# Fitting a helical minibinder to the Cor protein

How does a small bundle of helices grip a surface made of strands and loops? The site on the Cor protein of Enterobacterales mixes nonpolar side chains, which favor burial, with a glycine-rich stretch of backbone and several polar groups, which need new partners if they give up water. A binder has to accommodate both kinds of chemistry at once.

The target sequence: MKMINAAAVVLVSLMASGCASNTPPLCYNEAVVMKNRVSVPVFGIRKPVSTTEYLSGGSFGYQWVERSAFTDTSACDRLPVTE

The starting minibinder, 63 residues long: PSAFEESEKILSELIERLAEKDPVEAFFIYIEYQRIKKKKDKDQIEKLRKLIILILELLEQSN

A model of the two together, with the target as the first chain:
């Protein structure tokens, strides 16, 4: 009977479909906006010239943001450049 | 007050309101606002007004 083989194919298909959509953040930076503390999820780290930039995620997508925009980058600074 | 100063006041109030609902979105708009201020290019008022419209749309969709 091939029911075990069919279940394996379905499981692989579901994992492949899931892998394309959602990446967890690498780390979080802290910022302050109008006296509010904000924990900003970071999905990439680069140093295009001499300053570090963080690929920051929000509801409308991702944006590279310079280090000076954050008040605490220590959690992300422990990680290597990703791009 | 000038048109730029009036737009800044409106934008600041809206950023505070957005920060209560979607802090990361508010952070991105605040960053863009700061970049507009530093550049001081000739269409800076238009750019601020576009941010105001964006926040109003985001706040409306959150209701």

Every structure and outcome here is a computer prediction, and none has been measured in an assay. Each candidate is built on and compared with the best design so far, called the template, and its changes carry forward only if it ranks higher.

## Helix 1 and the start of helix 2

What happens with I15→L and E25→K in the binder? Computed binding stays about level. L15 keeps isoleucine's contact with target M34 and also reaches target V33. K25 still lies against target F60 but lacks glutamate's hydrogen bond to the backbone of target S59, so that bond may be dispensable, or its loss offset.

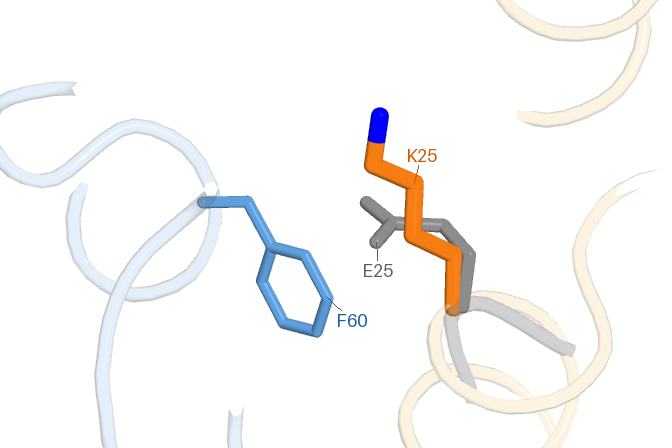
E25→K beside target F60, with the old side chain gray, the new one orange and the target's residues blue. These views use one predicted model apiece and draw its polar contacts as dashes; the text follows the consensus of the predictions, so the two can differ.

How do the charged replacements I15→K, A26→K and R35→E fare? They bring a large predicted loss, with no reliable placement of the binder. In the template, R35 hydrogen-bonds to target Q63 and forms a salt bridge with target E66, which glutamate would probably repel. The lysines also put charge near the target's nonpolar M34 and V33, so the blame may be shared.

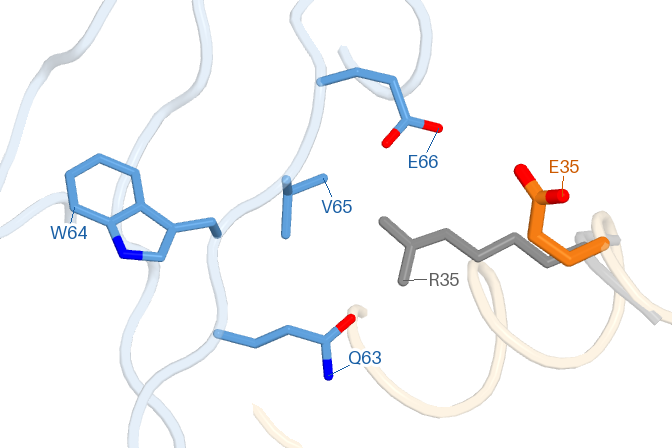
R35→E near target Q63, W64, V65 and E66.

What about changing three neighbors, P23→K, V24→F and E25→D? This candidate ranks lower, and its position on the target is uncertain. P23 and V24 normally rest on target V38 and P41. Longer side chains may fit poorly there, while the shorter aspartate may fall short of the target's S59 backbone.

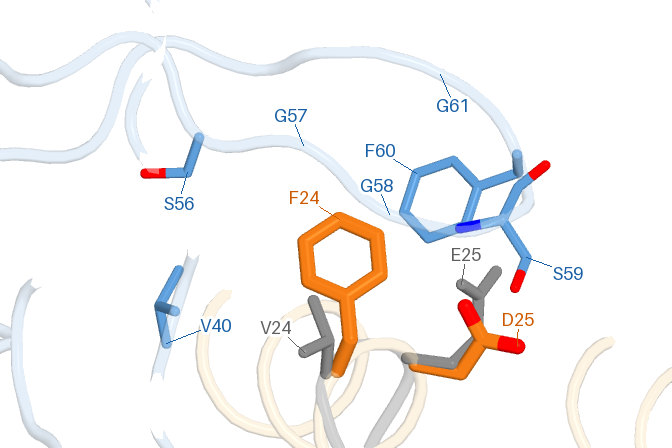
V24→F and E25→D with target V40 and the stretch from S56 to G61.

What do two new aromatic groups, from E25→F and A26→W, do? They are expected to hurt. F25 touches target F60 but gives up the hydrogen bond to target S59, and W26, like alanine, only grazes target V33. The binder shifts, bringing its S12 onto target M34 and its V24 onto target F60. The extra bulk may displace the helix more than it improves the fit.

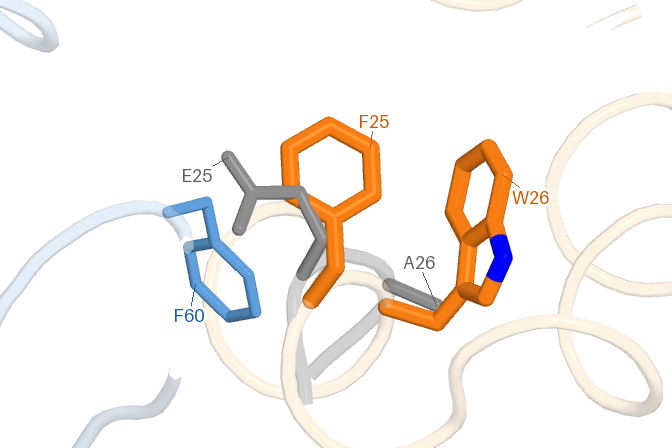
E25→F and A26→W with target F60.

## Helix 2 across the target's strands

Where does a candidate with E16→L, F28→Y and R35→K land? It ranks below the template. L16 keeps the contact with target M34, and Y28 adds hydrogen bonds to the backbone of target S56 and G57. K35, however, loses arginine's links to target Q63 and E66. Lysine has the same charge but lacks arginine's broad array of hydrogen-bond donors, which may outweigh what tyrosine adds.

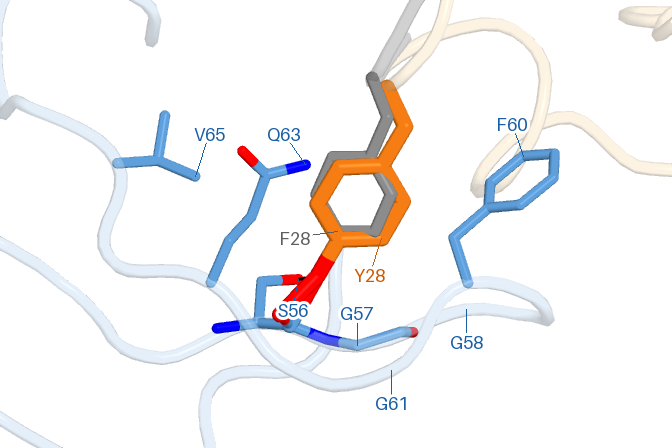
F28→Y among target S56, G57, G58 and Q63.

How does the interface respond to F27→M with F28→W? Computed binding drops steeply, and no dependable complex emerges. The template's F27 sits among target A31, V33, V40, V65, A69 and F70, a nonpolar patch that flexible methionine may fill less well than a flat ring. Tryptophan may also crowd the target's S56 to G58 stretch, where F28 lies.

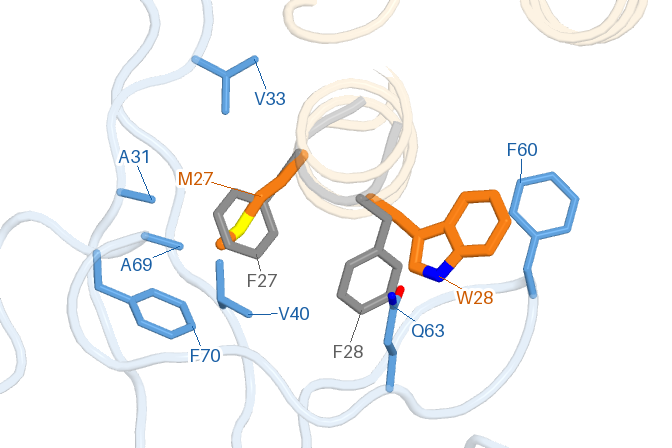
F27→M and F28→W with target V33, V40, F60, Q63 and F70.

What follows from I15→W, D22→A and F27→W? The combination is computed to be unfavorable, and the binder's placement becomes doubtful. Alanine cannot make the side-chain hydrogen bond from D22 to target S59. The tryptophans may be too large for the spaces beside target M34 and in the nonpolar patch, but these effects cannot be separated.

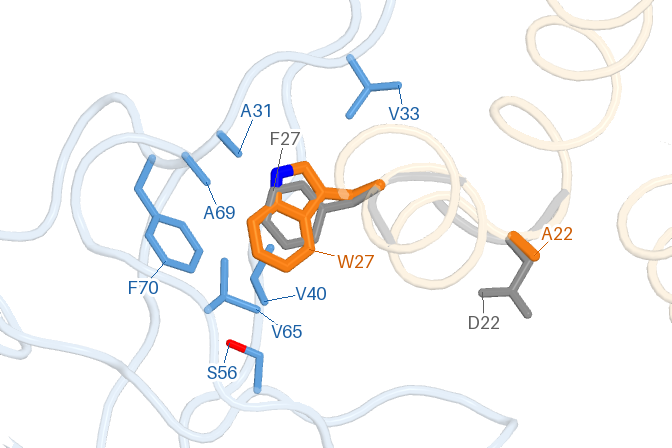
F27→W and D22→A, shown with target A31, V33, V40, V65 and F70.

And if one side chain grows while another shrinks, as in A19→L and F28→S? Computed binding goes up, and both changes enter the template. Where alanine hardly reaches target N36, L19 settles against it and against target V33. S28 trades the ring's broad contact for a hydrogen bond to the backbone of target G57. Meanwhile target F60 leaves binder E25 and meets binder L51. Better nonpolar filling, a small polar partner for the backbone, or both could explain the gain.

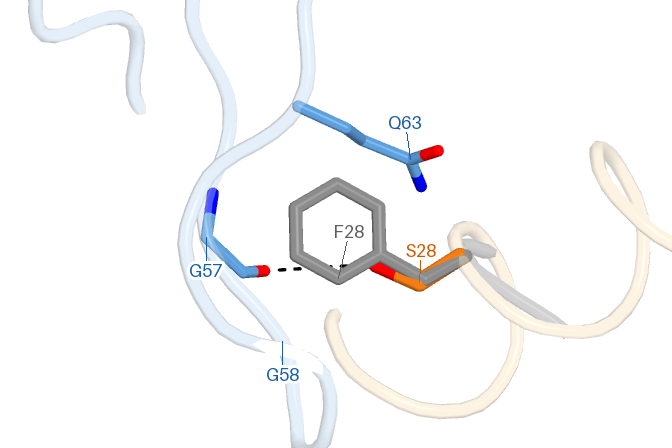
F28→S beside target G57, G58 and Q63.

On this template, what comes of F27→W and R35→H? The result is a predicted loss. W27 stays on the nonpolar patch, exchanging target A31 for S56. H35 makes no lasting contact, whereas arginine holds target Q63, E66 and the backbone of W64. Binder S28 also loses its bond to target G57, and binder I31 leaves target V65. Histidine is probably too short and too rarely charged to stand in for arginine.

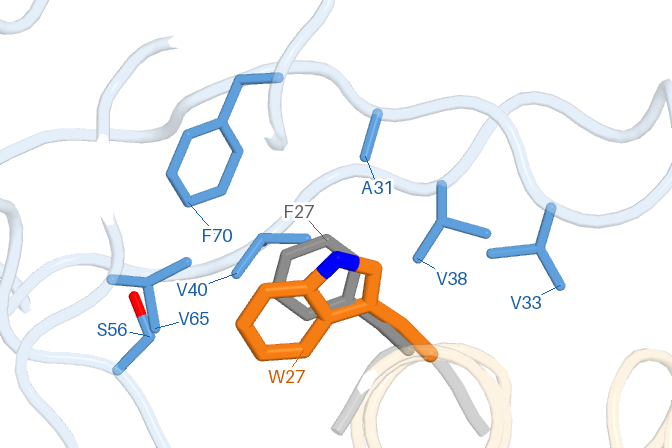
F27→W among target A31, V33, V40, S56, V65 and F70.

How do K9→A and E25→F compare with the template? They rank about the same and are not kept. Position 9 has no stable target contact either way. F25 meets target F60 in place of glutamate's contacts with target G58 and S59. The binder shifts, its L51 and L54 leave target F60, and its S28 loses the bond to target G57. The new ring seems to replace contacts more than add to them.

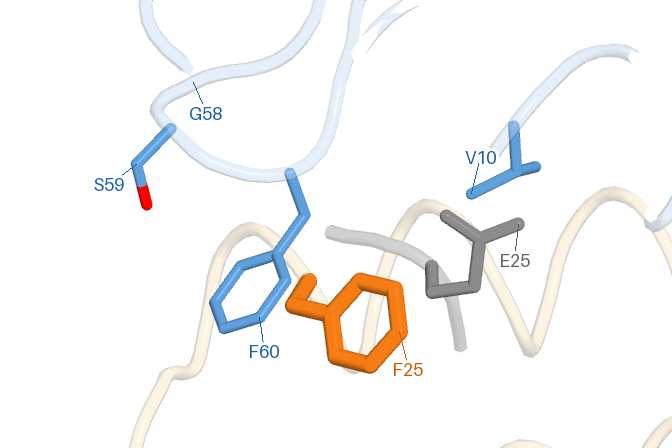
E25→F near target G58, S59 and F60.

What if F27→L accompanies R35→H? This candidate ranks far lower, with no trustworthy bound arrangement. The earlier tryptophan candidate has the same template and the same H35 but loses less, so leucine appears the poorer occupant of position 27. Nonpolar character alone seems insufficient for this patch.

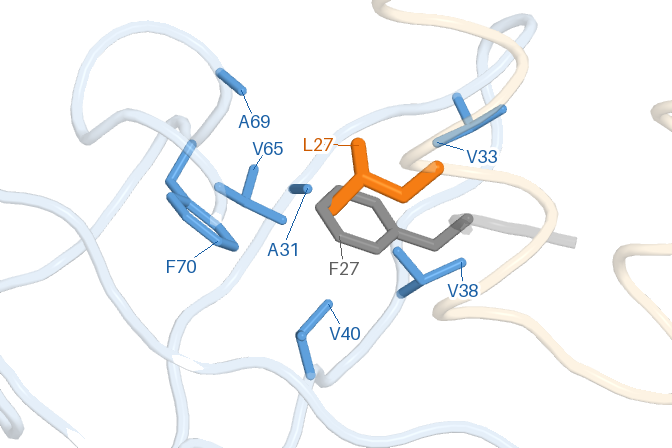
F27→L among target A31, V33, V40, V65 and F70.

What is the effect of F27→G and Y30→E? They are expected to hurt badly, and the binder finds no clear seat. Glycine removes the ring from the nonpolar patch and tends to loosen helices. Glutamate puts a charge where Y30 covers target V33 and M34, probably a poor match for those oily side chains.

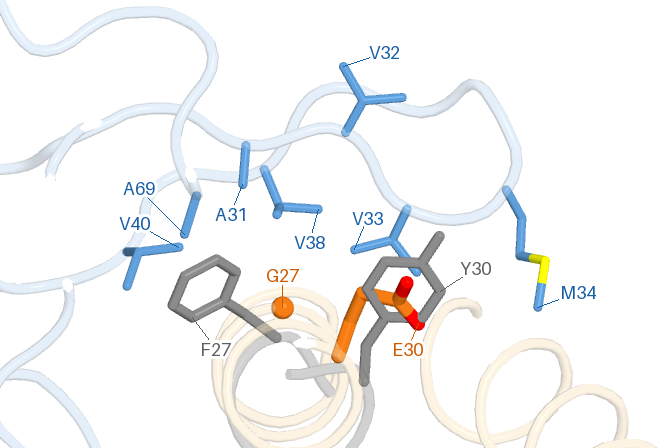
F27→G and Y30→E with target A31, V33, M34 and V40.

## The center and rim of the interface

What happens when two acidic residues are replaced, by E16→Q and E32→R? There is a predicted gain, and both changes carry forward. Q16 lies on target M34 as glutamate does. R32 brushes target F60, G61 and Q63, where E32 has no steady partner, and binder S28 moves its hydrogen bond from target G57 to Q63. These modest differences do not clearly explain the gain, though reduced negative charge might contribute.

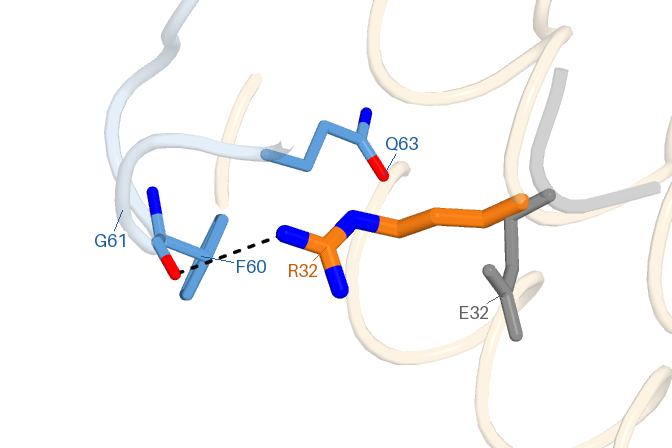
E32→R near target F60, G61 and Q63.

How do F27→V and R32→Q fare together? Computed binding falls sharply, leaving the geometry of the complex unresolved. R32 touches the target only lightly, so the lost ring is the likelier cause: valine is much smaller and less at home in a helix. Glutamine's share remains unknown.

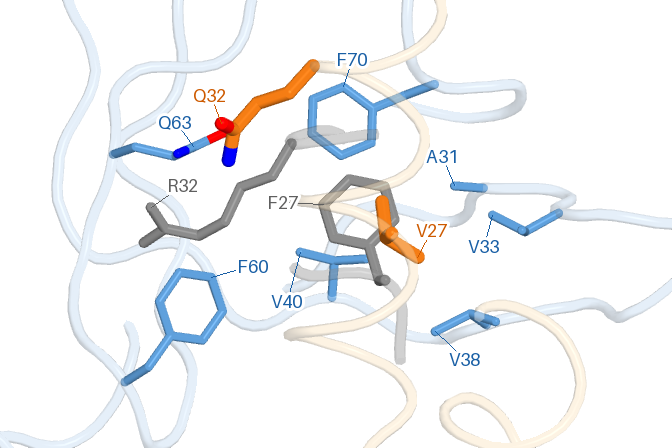
F27→V and R32→Q with target V33, V40, F60, Q63 and F70.

What do E25→H and the helix 3 changes L58→M and S62→H bring? The set is computed to be favorable and joins the template. H25 lies against target G58 and F60, giving up glutamate's hydrogen bonds to target S59. M58 keeps leucine's contact with target F60, and binder Q61 joins it there. H62 makes no stable contact, and binder S28 loses a hydrogen bond to target Q63. Fuller enclosure of the target's F60 ring may outweigh the lost bonds, though no single change can take the credit.

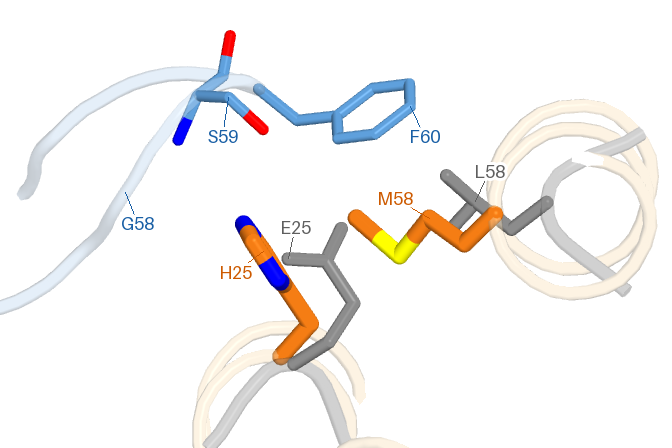
E25→H and L58→M around target G58, S59 and F60.

Where do K38→R and Q61→A leave the design? Computed binding is essentially unchanged, so the template stays. R38 gains a salt bridge with target E66, but A61 scarcely reaches target F60, and binder L54 loses hold of that ring. The two effects may cancel, or both may be small.

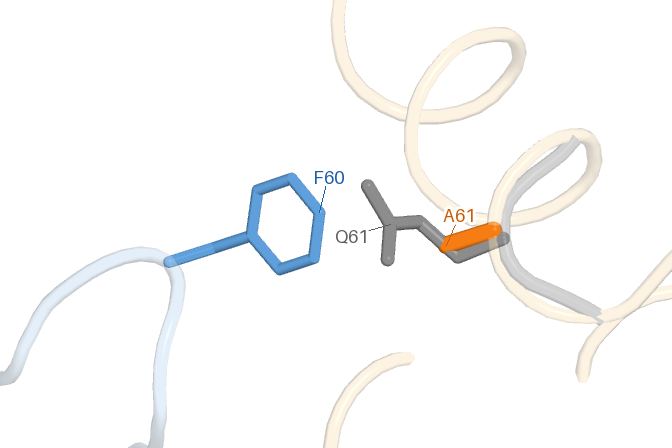
Q61→A beside target F60.

What results from trimming adjacent side chains with F27→A and S28→G? The predicted loss is large. A27 touches only target V38, abandoning the patch of target A31, V33, V40, V65 and F70. G28 lacks the hydrogen bond that the S28 backbone makes to target Q63. An unfilled patch and a more flexible helix are both plausible causes.

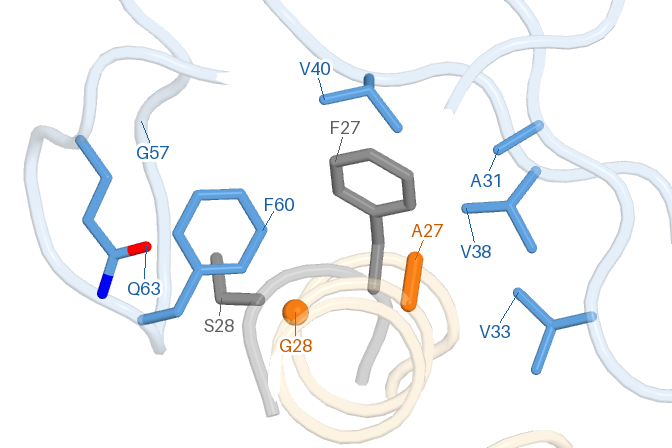
F27→A and S28→G with target V33, V38, V40, G57 and Q63.

And what of Q16→V with R32→K? The pair is computed to be roughly neutral and is not adopted. V16 maintains the contact with target M34. K32 and binder I31 both settle on target Q63, and binder H25 gains a hydrogen bond to the backbone of target F60. The contacts do not explain why these additions bring no predicted gain.

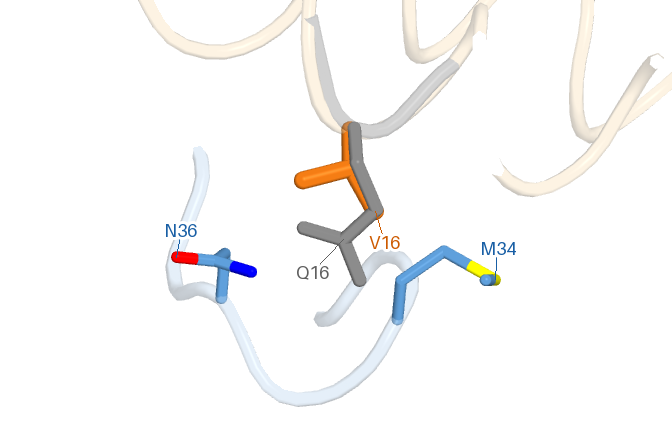
Q16→V beside target M34 and N36.

## The whole interface

The best design carries E16→Q, A19→L, E25→H, F28→S, E32→R, L58→M and S62→H. It ranks far higher than the start, and its interface is predicted with confidence.

Its sequence: PSAFEESEKILSELIQRLLEKDPVHAFSIYIRYQRIKKKKDKDQIEKLRKLIILILEMLEQHN

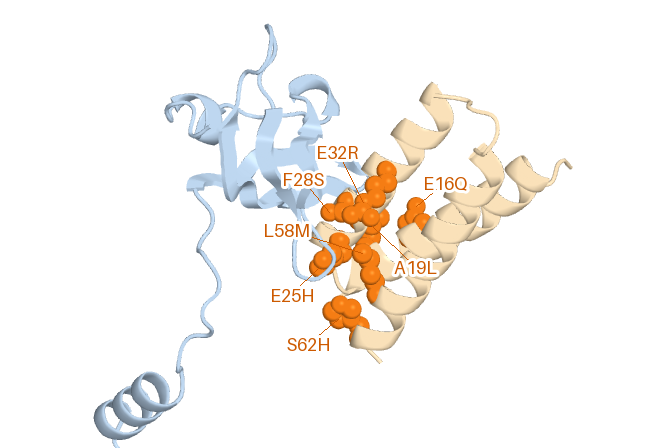
The final complex, with the target pale blue, the binder pale orange and side chains that differ from the start as orange spheres.

What does this target want from a binder? The predictions favor phenylalanine at binder position 27, seated among target A31, V33, V40, V65 and F70, and arginine at 35, reaching target Q63, W64 and E66. Every candidate that replaces either ranks lower, although each carries other changes too.

Around that center, they favor nonpolar surface from binder I15, L19 and Y30 over target V33 and M34, and compact P23 and V24 against target V38 and P41. A small polar serine suits binder position 28, at least alongside L19. Target F60 is covered by binder H25, L54, M58 and Q61. Binder positions 16 and 25 appear to accept varied chemistry.

The predictions disfavor shrinking or enlarging the ring at 27, shortening R35 or reversing its charge, and combinations that put charge at binder positions 15, 26 or 30 or bulk at 24 or 26. They favor extra contacts at the rim only as long as the central ring and the arginine's bonds stay in place.